Biochemist: The target is a protein with a sulfatase-modifying factor enzyme-like domain, and the design is a 93-residue minibinder.

Target sequence: MAITMIEIPASQEIKSFRIGKYPVTQIQYQAVMGANPSYFQGNPQNPVENVSWNDAQAFCQKLSKATGKQYRLPTEAEWEYACRAGTTTEYYFGDDYRQLGDYAWYFDNSQGTTHPVGLKLPNAWGLYDMHGNVWEWCQNSCVRGGSWGISSNLCRSAIRDHDLYLRGFRDYDIGFRVAETIRPTLLAEEMWEAQMPEPYKDMILSEVIEYLDNLKTKDEKEKLLTAIFWSGFQTSLDHIEDYTDS

Starting binder: SKVEELLKLIKELPMTADQYRFILSKIKGLSPKQQGFVIAKKLLHIANQQGNTEIVKKLLDILDDESFTDAVTKENAKAFWDALVEGAKKAEQ

What is the site like?

Structural biologist: It is mostly loops, with hydrophobic target residues such as Phe107, Trp148, Leu154 and Tyr172 alongside acidic Asp163, Asp171 and Asp173. The binder meets it chiefly through helix 3. All structures and binding outcomes here come from computed models of the complex, not from measurements.

Biochemist: What does the first trial, Lys33→Arg/Phe37→Tyr, do?

Structural biologist: It is predicted to be harmful, so the starting design stays. In helix 3, Arg33 rests against the target's Asp163 as lysine does. Tyr37 keeps phenylalanine's contact with target Asp161 but loses Trp135 and Leu154, perhaps because a hydroxyl suits that hydrophobic patch poorly.

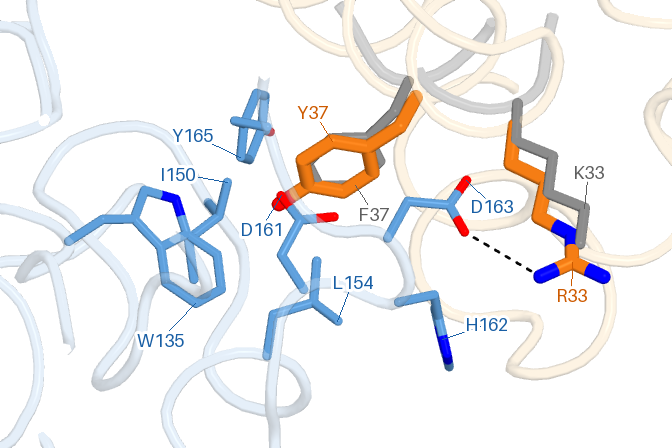
Phe37→Tyr and Lys33→Arg, with old side chains gray, new ones orange, and target residues including Trp135, Leu154 and Asp163 blue. Throughout, dashed lines are the polar contacts of just the one model drawn; only those that persist from model to model count as bonds in the text.

Biochemist: And Asn48→Leu?

Structural biologist: That is predicted to be very harmful. Asn48, in helix 3, lies against the target's Phe107. Leucine might seem a natural partner for a ring, but this variant cannot be placed reliably, leaving the cause unclear.

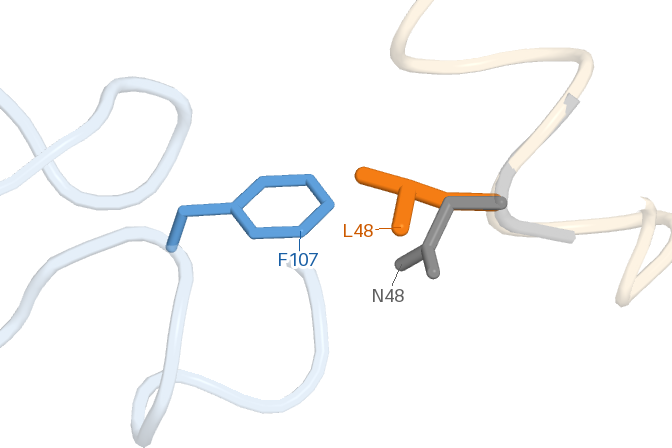
Asn48→Leu overlaid on the earlier pose, beside target Phe107.

Biochemist: What about Leu63→Met?

Structural biologist: It is predicted to be helpful and gives the best design so far. Leu63, in helix 4, only grazes the target's Leu154, whereas the longer, flexible methionine settles against it. The binder's Lys41 also gains a salt bridge to target Asp171.

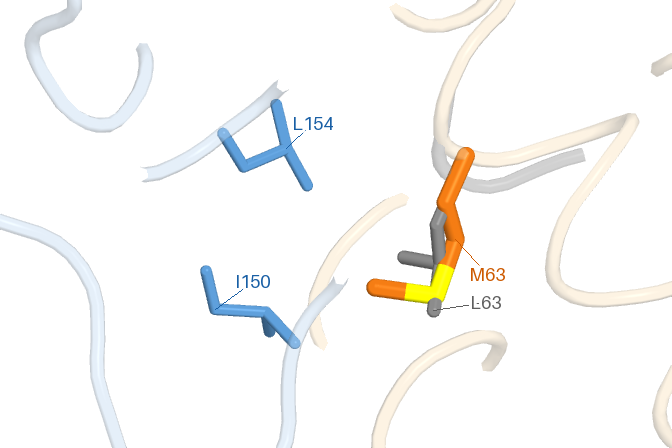
Leu63→Met with target Ile150 and Leu154.

Biochemist: How does Gln34→Phe/Lys42→Ser fare?

Structural biologist: The pair is predicted to be very harmful, with no dependable model of the complex. It removes Gln34's hydrogen bond to the backbone of target Asp163 and Lys42's salt bridge to target Asp171. Either loss could matter.

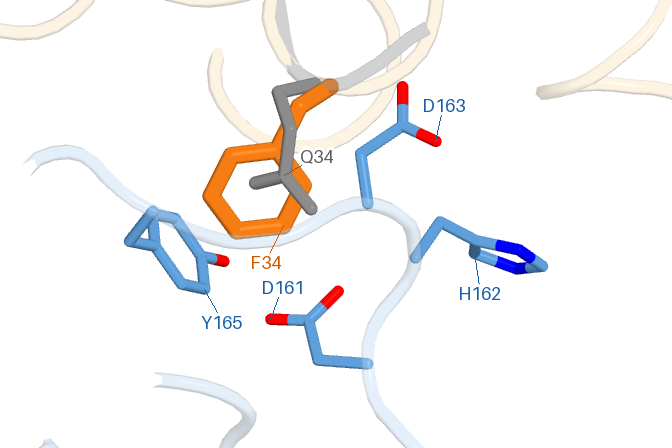
Gln34→Phe overlaid on the earlier pose, near target Asp163 and Tyr165.

Biochemist: And Lys41→Glu?

Structural biologist: The prediction is strongly harmful. Lys41, in helix 3, forms salt bridges with the target's Asp171 and Asp173. Glutamate puts a negative charge beside both, probably turning attraction into repulsion.

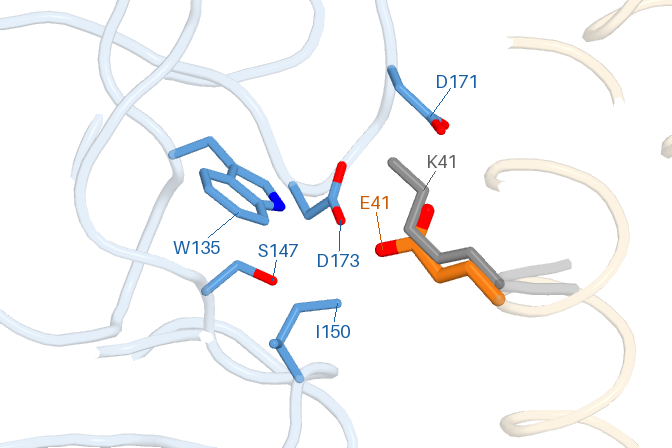
Lys41→Glu with target Ile150, Asp171 and Asp173.

Biochemist: What comes of Ser1→Asp/His45→Phe/Asn48→Gln?

Structural biologist: Together they are predicted to be helpful, and all three carry forward. Phe45 keeps histidine's contact with target Trp148 and adds Phe40, extending an aromatic cluster. Gln48 lies on target Phe107 as asparagine does, and position 1 has no lasting contact either way. Phe45 is a plausible cause, but it is not tested alone.

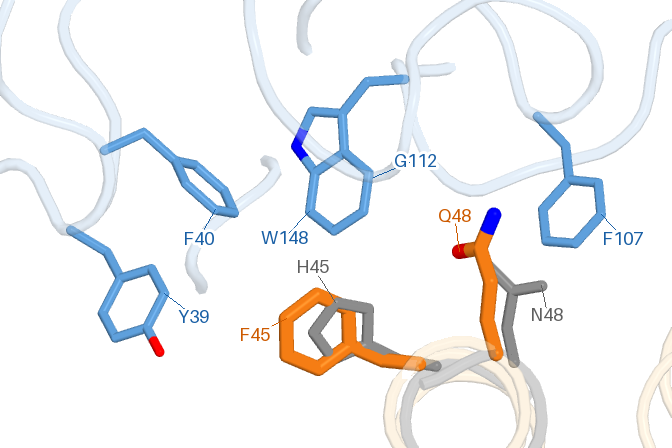
His45→Phe and Asn48→Gln with target Phe40, Phe107 and Trp148.

Biochemist: And Phe22→Ser/Asp64→Tyr?

Structural biologist: These are predicted to be very harmful, and the binder's placement becomes uncertain. Helix 2 loses the ring that meets target Tyr172, while helix 4 loses the carboxylate that hydrogen-bonds to target Ser151. The effects cannot be separated.

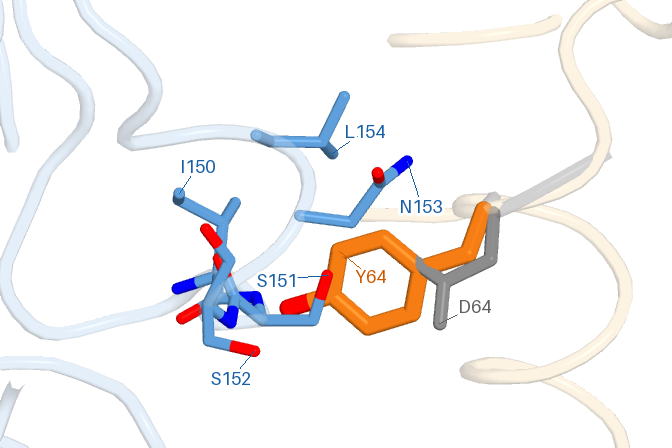
Asp64→Tyr overlaid on the earlier pose, near target Ser151 and Leu154.

Biochemist: What does Lys33→Arg do alone?

Structural biologist: It is predicted to be harmless, with essentially no change, and is not kept. Arginine adds a salt bridge to the existing contact with target Asp163, but the binder's Thr69 leaves target His162, possibly offsetting that. This points to Tyr37 as the likelier problem in the first trial.

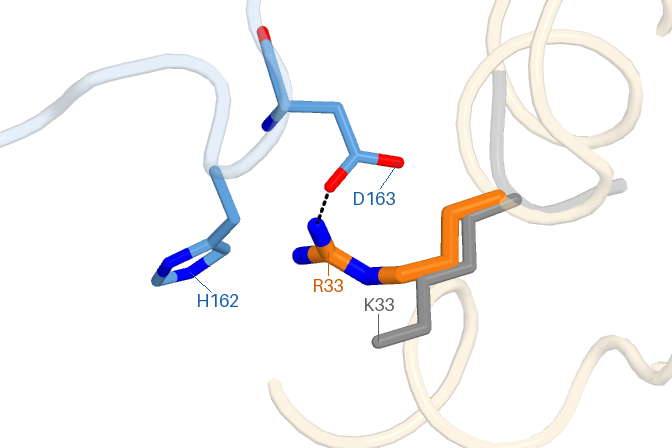
Lys33→Arg with target His162 and Asp163.

Biochemist: How about Gly29→Trp/Phe37→Leu?

Structural biologist: That combination is predicted to be harmful. Loop position 29 only brushes target Leu166 with either residue. Leu37 gives up phenylalanine's packing against target Leu154 and scarcely reaches Asp161 and Tyr165, suggesting it is too small for the space.

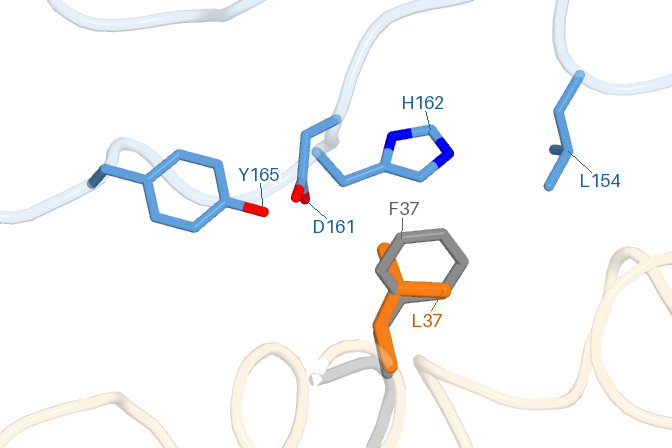
Phe37→Leu with target Leu154, Asp161 and Tyr165.

Biochemist: And Lys41→Ile/Val56→Met?

Structural biologist: A very harmful effect is predicted, without a trustworthy arrangement to inspect. Isoleucine cannot replace Lys41's salt bridges to target Asp171 and Asp173. Methionine also adds bulk where Val56 meets target Phe107, so both may contribute.

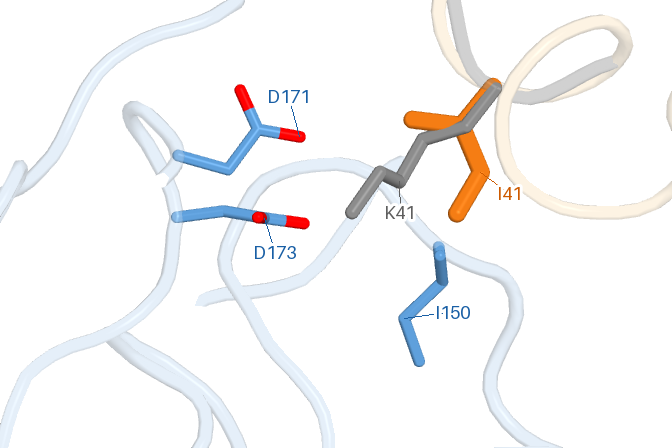
Lys41→Ile overlaid on the earlier pose, near target Ile150, Asp171 and Asp173.

Biochemist: What happens with Lys26→Tyr/Phe37→Trp/Lys42→Phe?

Structural biologist: The trio is predicted to be very harmful and yields no convincing complex. It replaces Lys26, which hydrogen-bonds to the backbone of target Arg170, and Lys42, which pairs with target Asp171. It also enlarges the ring against target Leu154. No single mutation can be blamed.

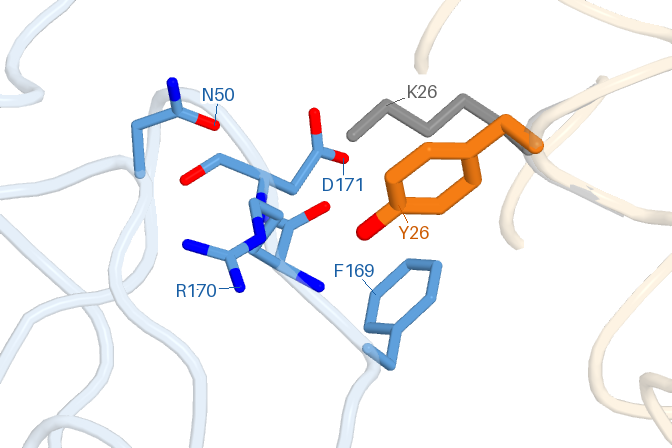
Lys26→Tyr overlaid on the earlier pose, near target Phe169, Arg170 and Asp171.

Biochemist: And Thr53→Lys?

Structural biologist: It is predicted to be harmless but brings no gain, so threonine stays. Neither side chain at this helix 4 position makes a lasting contact with the target.

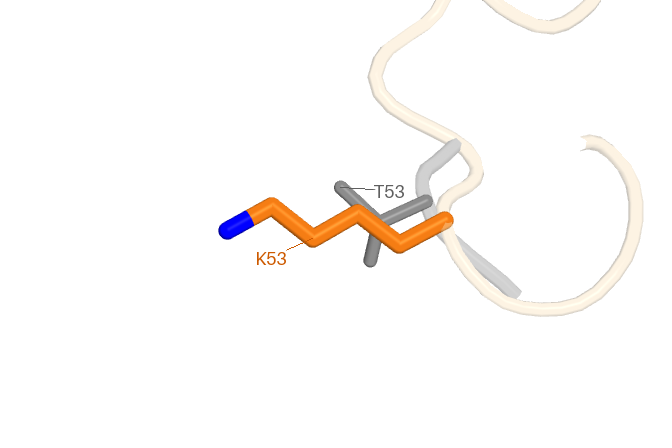
Thr53→Lys, with no target residue close enough to draw.

Biochemist: What about Leu44→Tyr?

Structural biologist: This one is predicted to be very harmful. Leu44, in helix 3, is among several binder side chains gathered around target Phe107. Tyrosine may overcrowd that group, though the variant's model is too uncertain to show it.

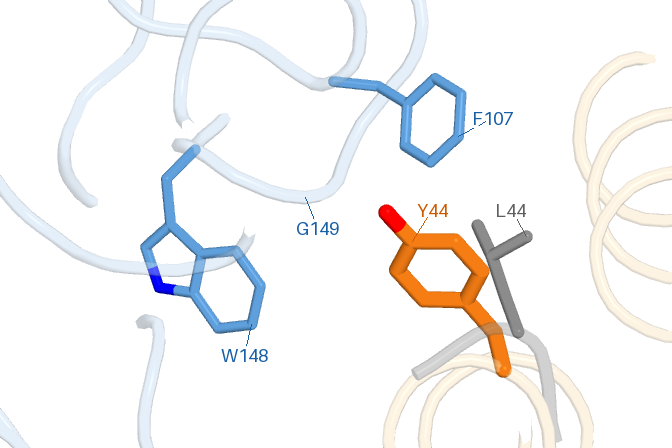
Leu44→Tyr with target Phe107, Trp148 and Gly149.

Biochemist: And Lys33→Arg/Gln49→Lys?

Structural biologist: The pair is predicted to be helpful and joins the best design so far. Arg33 again gains a salt bridge to target Asp163 while Thr69 loses target His162. The binder's Lys42 and Phe45 now also lean on target Tyr172. Since Arg33 alone is neutral, Lys49 seems to matter, by itself or in combination. How is unexplained, as neither residue at 49 steadily touches the target.

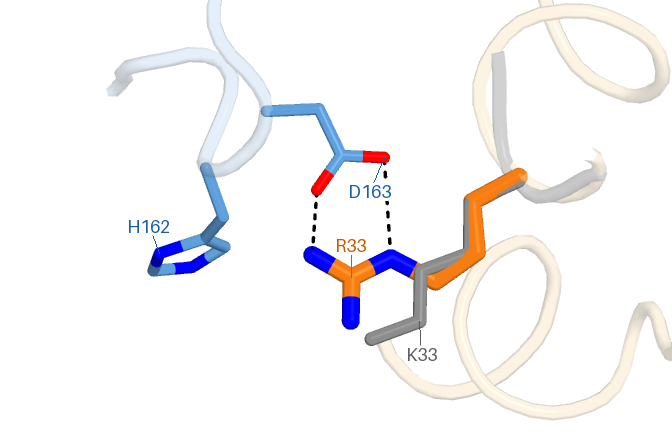
Lys33→Arg beside target His162 and Asp163.

Biochemist: How does Phe22→His/Lys41→Ile turn out?

Structural biologist: It is predicted to be very harmful, with no reliable placement. Lys41's salt bridges to the target aspartates are again removed, and a more polar ring replaces the one against target Tyr172. Histidine's share is unknown.

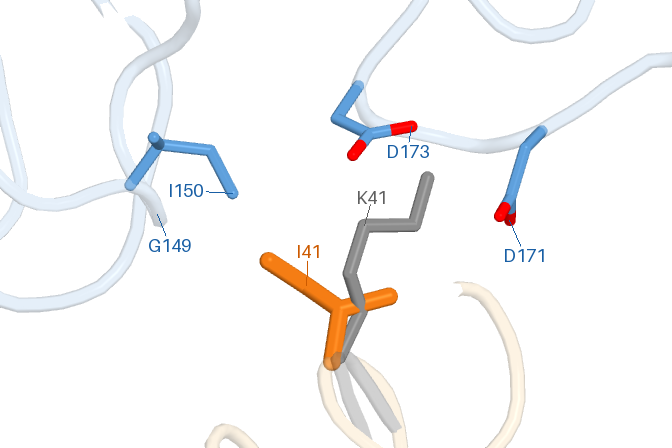
Lys41→Ile overlaid on the earlier pose, with target Gly149, Ile150, Asp171 and Asp173.

Biochemist: And Phe45→Met/Val56→Leu/Leu60→Lys?

Structural biologist: These are predicted to be strongly harmful. Met45 keeps target Trp148 but loses Phe40 and Tyr172, and the binder's Met63 leaves target Leu154. Positions 56 and 60 still touch target Phe107, and Lys60 even adds a salt bridge to target Asp108. That apparently cannot make up for the lost packing.

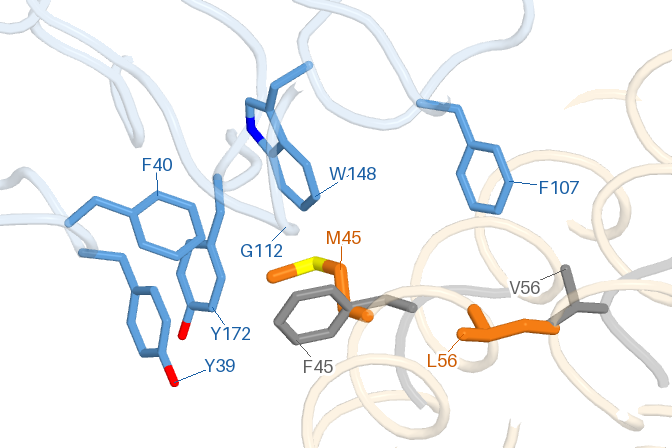
Phe45→Met and Val56→Leu with target Phe40, Phe107, Trp148 and Tyr172.

Biochemist: What about Arg33→Lys/Gln34→Asn/Lys49→Gln?

Structural biologist: The set is predicted to be harmful. Asn34 preserves glutamine's backbone hydrogen bonds to target Asp163 and Leu164. However, position 33 loses its salt bridge, Lys42 and Phe45 lose their packing against target Tyr172, and Phe45 also leaves target Phe40. Undoing the helpful pair at 33 and 49 could account for the result.

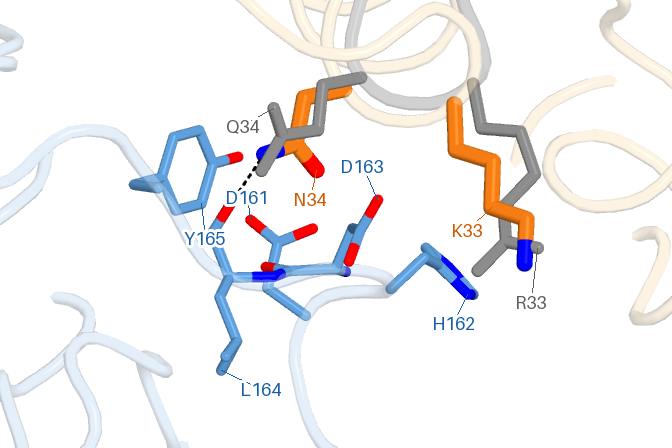
Gln34→Asn and Arg33→Lys with target Asp163, Leu164 and Tyr165.

Biochemist: And Lys42→Phe?

Structural biologist: It is predicted to be very harmful, leaving no credible bound arrangement. Lys42 forms a salt bridge with target Asp171 and hydrogen-bonds to target Tyr172 while lying against it. Phenylalanine could offer packing but neither polar interaction, which probably explains the loss.

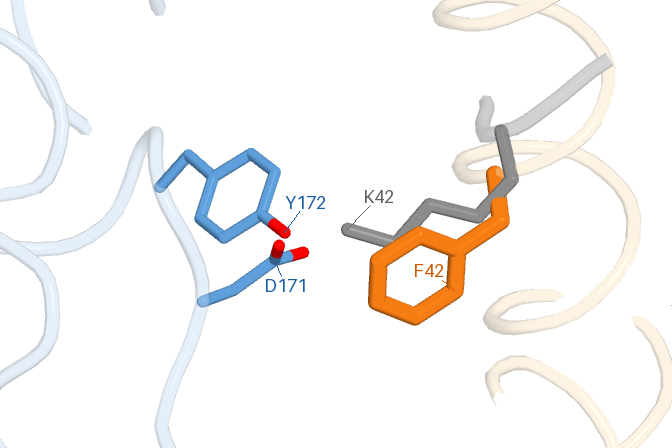
Lys42→Phe with target Asp171 and Tyr172.

Biochemist: Which design is best overall?

Structural biologist: The one carrying Ser1→Asp/Lys33→Arg/His45→Phe/Asn48→Gln/Gln49→Lys/Leu63→Met. It is predicted to be far better than the start, with a confidently modelled interface.

Final sequence: DKVEELLKLIKELPMTADQYRFILSKIKGLSPRQQGFVIAKKLLFIAQKQGNTEIVKKLLDIMDDESFTDAVTKENAKAFWDALVEGAKKAEQ

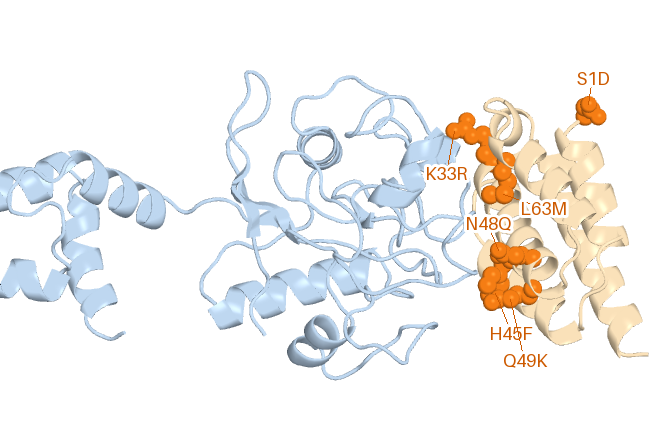
The final complex, with the target pale blue, the binder pale orange and side chains that differ from the start as orange spheres.

Biochemist: So what does this target want from a binder?

Structural biologist: The predictions favor positive charge on helix 3 facing the target's aspartates: Lys41 at Asp171 and Asp173, and Lys42 at Asp171. Arg33 pairs with target Asp163, though its predicted benefit appears only alongside Lys49.

They also favor well-fitted hydrophobic side chains: Phe37 against target Trp135 and Leu154, Met63 reaching that same leucine, and Phe45 among target Phe40, Trp148 and Tyr172. Around target Phe107, they favor keeping Leu44, Val56 and Leu60, with an amide at 48. The binder's Phe22, Lys26, Gln34 and Asp64 also make contacts, but none is tested alone.

The changes they count against are removing or reversing the charge at 41, and putting phenylalanine at 42, tyrosine at 44 or leucine at 48. Replacing Phe37 or Phe45 also looks unfavorable, although that evidence comes only from combined mutations.